Student: The target is the integrase catalytic domain of the human T-cell leukemia virus 3 Gag-Pro-Pol polyprotein: RGHAPNDIWQGDVTHLQYKRYKYCLLVWVDTYSGAVSVSCRRKETGSDCVASLLVAISILGKPQNINTDNGAAYLSQEFQQFCNSLAIKHSTHIPYNPTSSGLVERTNGILKTLISKYLLDNHHLPLETAVSKSLWTINHLNVLPSCQKTRWQLHQAQPLPPVPEDTLPP

The starting minibinder has 68 residues: SMISAAVRMIRFRYEVANIENLSKEEAEELLRRVRELHKEVRGKSGDYKQFEDELEHYIKEIEKFLAQ

The two are predicted to dock like this:
Amino acid sequence: RGHAPNDIWQGDVTHLQYKRYKYCLLVWVDTYSGAVSVSCRRKETGSDCVASLLVAISILGKPQNINTDNGAAYLSQEFQQFCNSLAIKHSTHIPYNPTSSGLVERTNGILKTLISKYLLDNHHLPLETAVSKSLWTINHLNVLPSCQKTRWQLHQAQPLPPVPEDTLPP
Amino acid sequence: SMISAAVRMIRFRYEVANIENLSKEEAEELLRRVRELHKEVRGKSGDYKQFEDELEHYIKEIEKFLAQ
């Protein structure tokens, strides 16, 4: 559980059936703000997880800590080296914590419900567009009952730390 | 590629956050680079949709800085 934006993120992979294909939703959730990033990919390899984390960082800022299960992609050398290169602490042991465990599950549920709703409303909408619209809605439009703020408003409450220049590709 | 775009997004995020340290000429150069990536990501699928929205925000912030 984070005490500020970009303190602790939780990562998870969930799945979505779309037409005759199965897609991987690589999800990152800030445990303080609830802000979400999702990459929709066909596979869940170490490379896919690195790409998803890089996308999340480009939108949400750099986390100090990330927490995941011990899935093979998260334990991969590629993923570990990426985290180390950005000084991100990665933990795979999640202590029993009903609040933390429930956050990712609720986030996945909300996300899938929104995606389905957008696709039902517009049968010709591409999946990637439905995912993007759902992320915008979750982060910027939906108000959290507990505080009457959006996830994005909570996420922008503190300055984000800079990414070290020498760790980025040229 | 999507990875290359994400790295550029990270750099733009940092540069826009520090825009008060830029000269007018440096901010105009930043605006050109941000608009270039915006053109590259428009109409693309996947993670590029998220970049498009964020780049529109950066353009507005830079334009606001240049107008003062």

Where does it sit?

Tutor: Its first and third helices meet a largely helical target surface around L54 to I59 and S132 to W136, plus a strand carrying V38 and S39. All structures and outcomes here are computed, not measured.

Student: Binder I10 rests on target I57, S58, V163 and L168, R11 grazes L168, and D47 hydrogen-bonds to S39. If we make I10H+R11Y+D47M, do we lose affinity?

Tutor: Yes, predicted affinity falls sharply, and no reliable pose emerges. Disturbing both nonpolar packing and a hydrogen bond may be responsible.

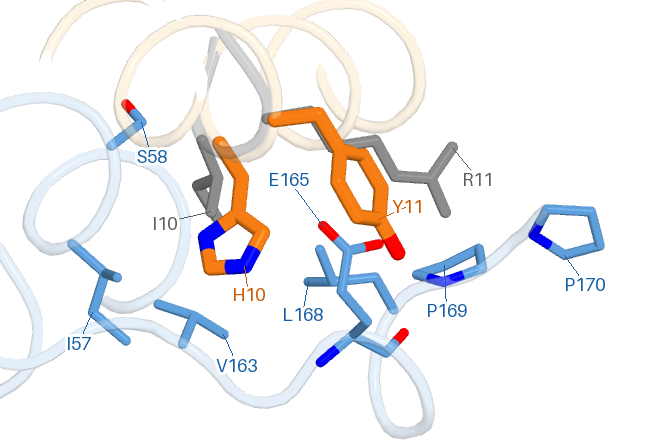
I10H+R11Y overlaid on the earlier pose near target I57 and L168, with old side chains gray, new ones orange and target residues blue. Throughout, dashed lines are the polar contacts of just the one model drawn; the discussion ignores those that don't recur across predictions.

Student: Binder D53 lies against target W136. Might you tell me if I10V+R11Y+D53G makes a weaker binder?

Tutor: Yes, weaker in the prediction, with its placement uncertain. Valine may underfill I10's space, and glycine may loosen helix 3.

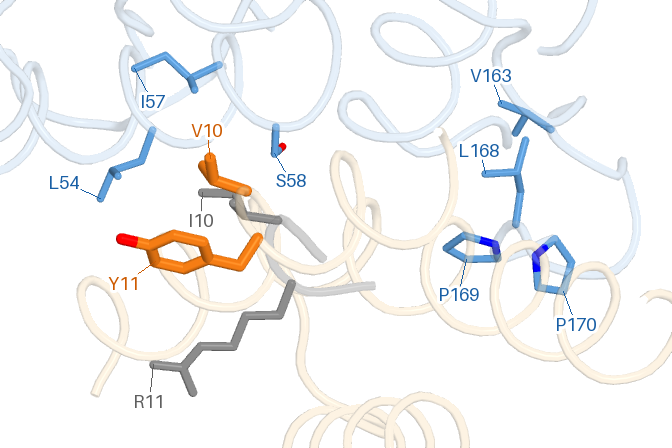
I10V+R11Y near target I57, S58 and L168.

Student: Binder K49 touches target S132, E54 brushes I59, and H57 has no steady partner. Is binding better with K49P+E54R+H57Y?

Tutor: Yes, it is predicted to be far better, and this becomes the parent for further changes. P49 meets target E128, and its backbone hydrogen-bonds to S132. R54 lies against target W136 and W152 and hydrogen-bonds to H140, while Y57 also reaches W136. Covering these aromatic rings plausibly helps, though no single change can take the credit.

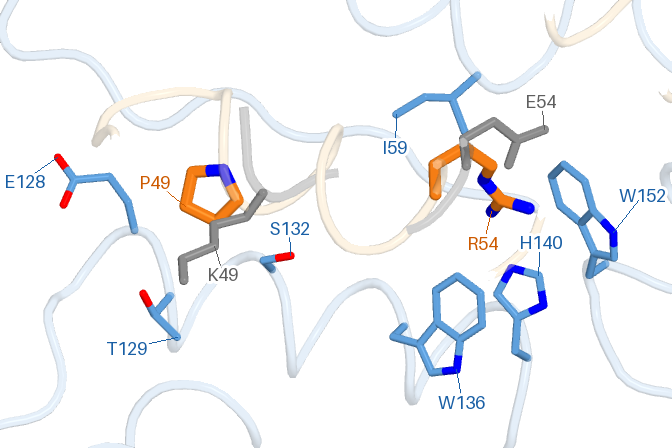
E54R+K49P near target E128, S132, W136 and H140.

Student: Binder Q50 hydrogen-bonds to target S132 and the V38 backbone. Is I10A+Q50V+R54A predicted to bind more strongly?

Tutor: No, much more weakly. A10 touches only target V163, V50 keeps packing but loses the hydrogen bonds, and A54 hardly reaches W136. The shorter side chains probably leave gaps.

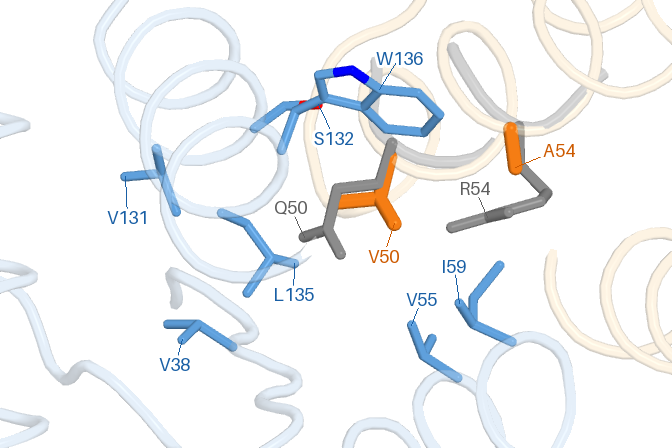
Q50V+R54A near target V38, L135 and W136.

Student: Binder D47 now forms a salt bridge with target R41, and D53 hydrogen-bonds to S132. I'm worried I10K+D47E+D53N might wreck binding. Should I be?

Tutor: Yes, binding is predicted to worsen greatly, with no dependable pose. Lysine's charge may suit I10's largely nonpolar patch poorly.

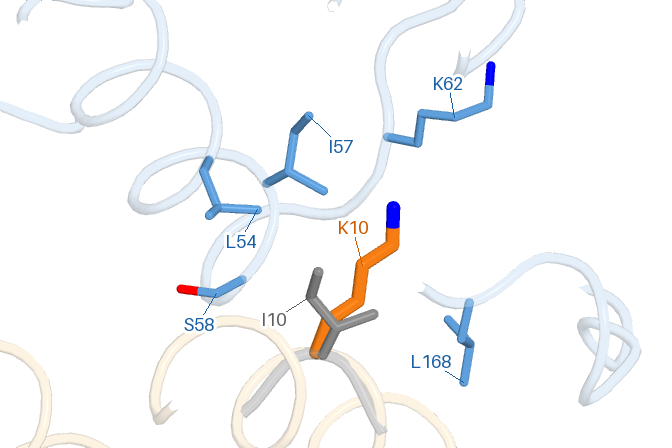
I10K overlaid on the earlier pose near target I57 and K62.

Student: Binder R13 hydrogen-bonds to the target backbone at I59 and L60, Y57 touches W136, and N18 has no steady contact. Is R13Y+N18L+Y57F an improvement?

Tutor: No, a large predicted regression, without a trustworthy structure. One possible reason is that tyrosine cannot reproduce arginine's array of hydrogen-bond donors.

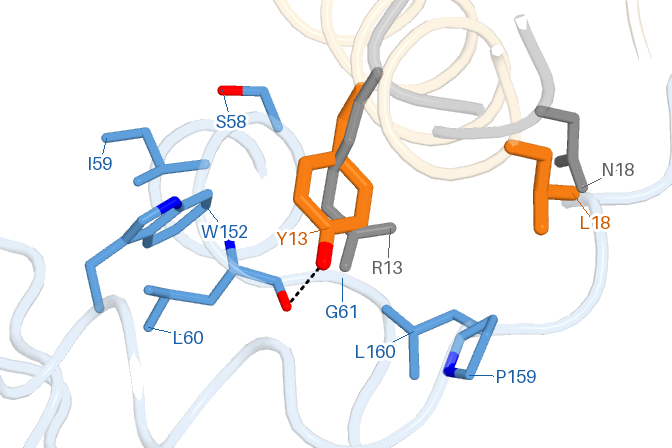
R13Y+N18L near target I59, L60 and G61.

Student: Binder Y14 rests on target P162, and F51, next to Q50, on V55. If we make Y14Q+Q50R+F51M, do we lose affinity?

Tutor: Yes, computed affinity drops steeply, and the pose is unresolved. Arginine may not fit where glutamine meets the target strand, and losing the aromatic rings may also cost packing.

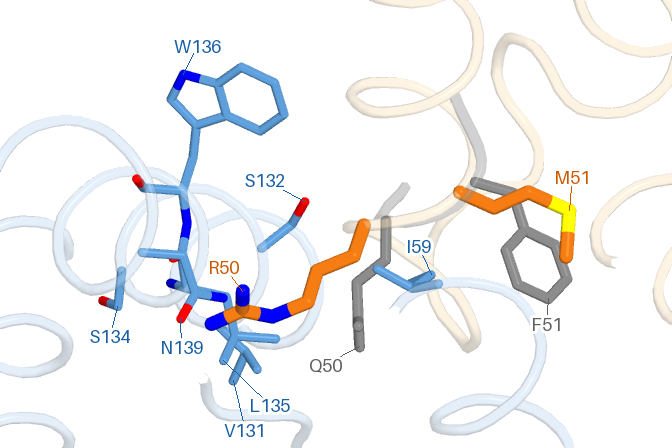
Q50R+F51M overlaid on the earlier pose near target I59 and L135.

Student: I was wondering whether Y14A+Q50R+R54E weakens binding, given the parent's contacts with target P162, V38 and the tryptophans.

Tutor: Yes, it is predicted to be much weaker, and cannot be placed reliably. Q50R is again a suspect, as is glutamate at 54, which made little contact in the starting design.

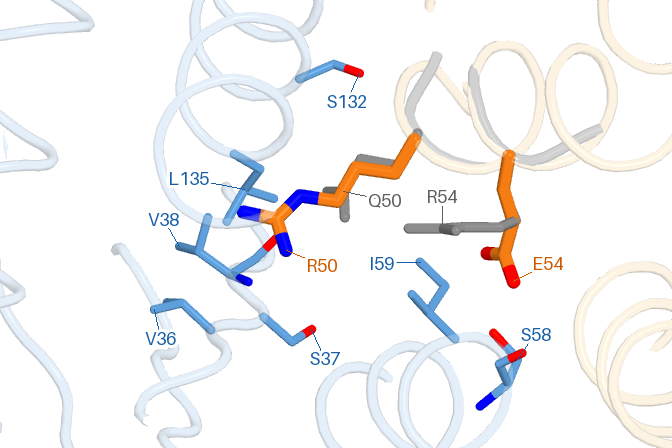
Q50R+R54E overlaid on the earlier pose near target V38 and I59.

Student: Binder I10, R13 and P49 touch target I57, L60 and E128, respectively. Is binding better with I10N+R13K+P49K?

Tutor: No, it is modelled as worse, in a different pose. N10 hydrogen-bonds to target S58, K13 pairs with E128, and K49 has no lasting contact. The new polar contacts apparently fail to replace the old interactions.

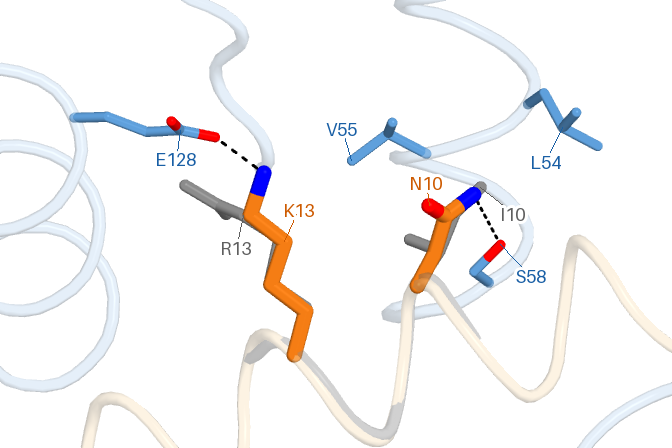
R13K+I10N near target S58 and E128, with the old binder overlaid on the new pose.

Student: Binder V7 touches target P169, while R13 and R54 hydrogen-bond to the target. Is V7L+R13H+R54N predicted to bind more strongly?

Tutor: No, far more weakly, with no convincing pose. Histidine and asparagine probably lack the arginines' reach.

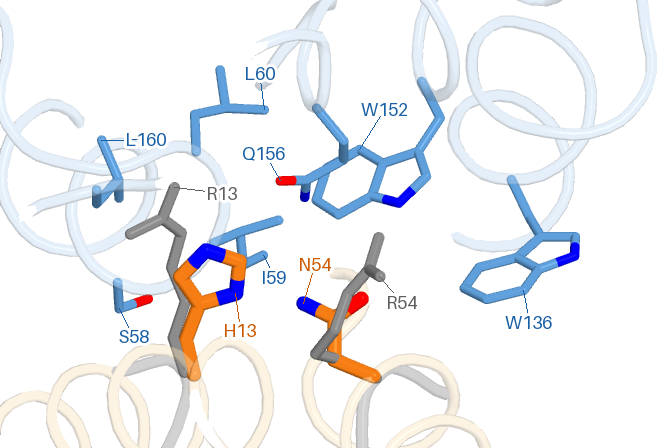
R13H+R54N overlaid on the earlier pose near target L60 and W136.

Student: Y14R+R54Y replaces the residues touching target P162 and the tryptophans. Should I worry about binding?

Tutor: No, it is expected to strengthen, and this becomes the parent. Y54 nestles against target I59, W136, H140 and W152, still hydrogen-bonding to H140, and binder D53 gains a salt bridge to target K133. R14 has no steady contact, so the likelier cause is tyrosine, a ring among rings with a polar tip.

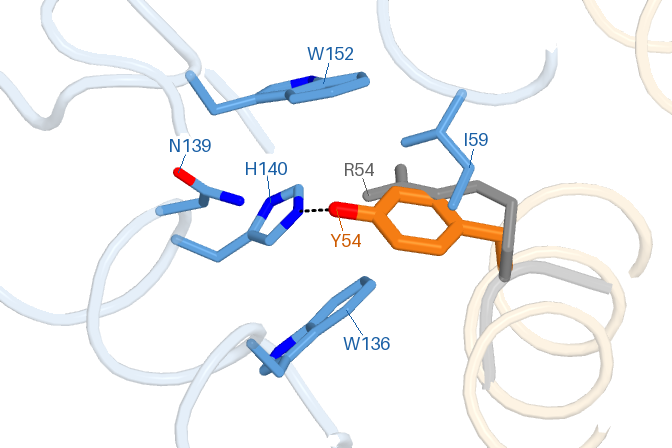
R54Y near target I59, W136, H140 and W152.

Student: Binder A5 has no steady partner, I10 touches target I57 and S58, and P49 meets E128, T129 and S132. Is A5S+I10M+P49L an improvement?

Tutor: Yes, a predicted improvement, and the new parent. S5 stays unengaged, M10 keeps the same partners, and L49 lies against target E128 and S132. Binder G46 gains a backbone hydrogen bond to target E128, and Q50 and F51 reach I59, though Q50 lets go of S132. Replacing proline may let helix 3 settle differently.

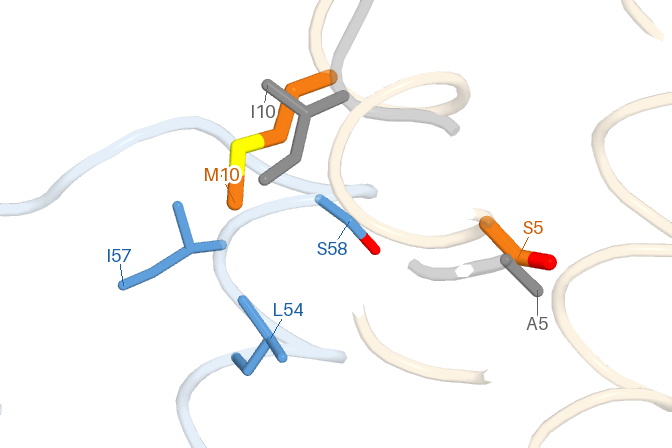
I10M+A5S near target L54, I57 and S58.

Student: Binder Y57 now hydrogen-bonds to target W152, and Q50 still holds V38. If we make L49K+Q50F+Y57D, do we lose affinity?

Tutor: Yes, modelled affinity falls a long way. K49 makes only glancing contact, D57 loses target W152, and F50 packs broadly but cannot hydrogen-bond to V38 through its side chain. The added bulk seemingly does not compensate.

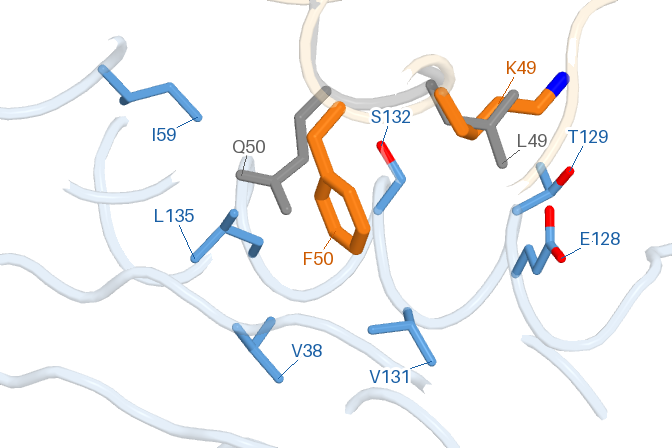
Q50F+L49K near target V38, E128 and L135.

Student: Binder M10 rests on target I57 and S58, R13 on L60 and G61, and D47 engages S39 and R41. Could you tell me if M10Q+R13N+D47G weakens binding?

Tutor: Yes, the prediction is much weaker. All the new residues merely skim the target, suggesting that both helices lose their grip.

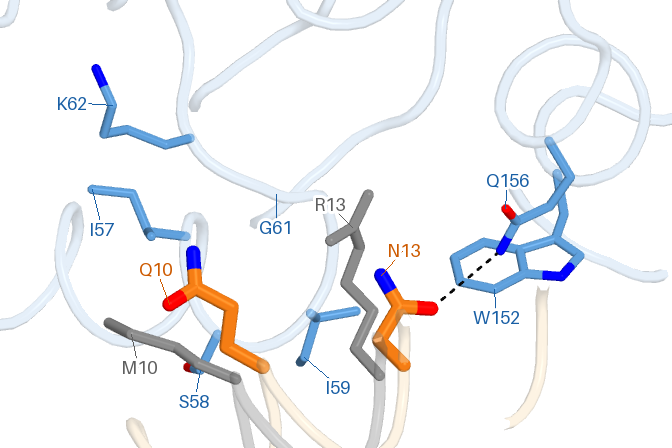
R13N+M10Q near target I57, I59 and G61.

Student: With binder R13 on target L60 and Y54 among the aromatic rings, is binding better with R13K+Y54R?

Tutor: No, it is predicted to be worse. K13 retains the packing and adds target I59. R54 keeps the hydrogen bond to target H140 but loses W136, again suggesting that tyrosine fits better.

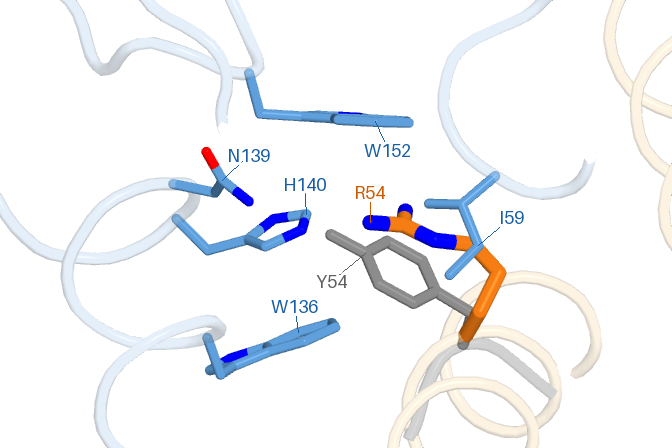
Y54R near target W136, H140 and W152.

Student: Binder M10, L49 and Y54 touch target I57, E128 and W136, respectively. Is M10I+L49K+Y54E predicted to bind more strongly?

Tutor: No, far more weakly. I10 and K49 still make contact, but E54 scarcely reaches the aromatic patch, and binder G46 loses its bond to target E128. A short, charged side chain is probably a poor substitute for the ring.

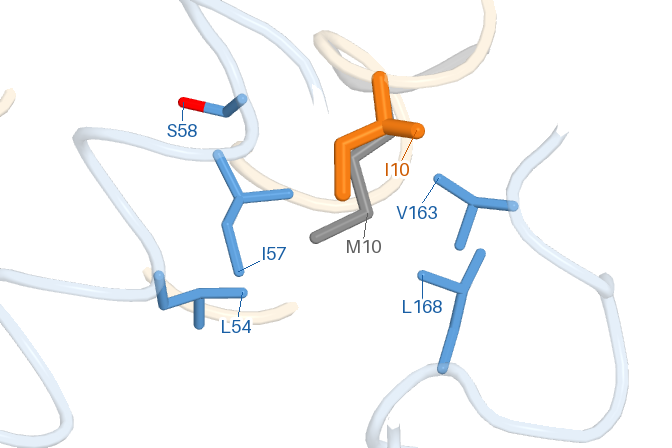
M10I near target I57, S58 and V163.

Student: Which design comes out best?

Tutor: The one carrying A5S+I10M+Y14R+K49L+E54Y+H57Y, with a confident interface and far better predicted binding than the start: SMISSAVRMMRFRREVANIENLSKEEAEELLRRVRELHKEVRGKSGDYLQFEDYLEYYIKEIEKFLAQ

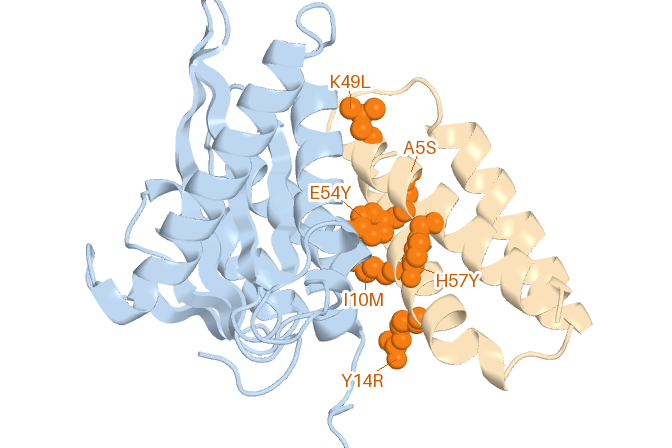
The final complex, with the target pale blue, the binder pale orange and side chains that differ from the start as orange spheres.

Student: What does this target want from a binder?

Tutor: The predictions favor tyrosines at binder positions 54 and 57, covering target W136 and W152 and hydrogen-bonding to H140 and W152. Facing the target strand, they favor polar partners: Q50 for the V38 backbone, and D47 for S39 and R41. Nonpolar packing comes from methionine or isoleucine at 10 against target I57, L49 against E128 and S132, and F51 against V55 and I59, while binder R13 reaches target L60 and G61.

They disfavor small or polar residues at 10, short or acidic ones at 54, and replacing R13, D47 or Q50. Every design combines changes, so each of these preferences remains an inference.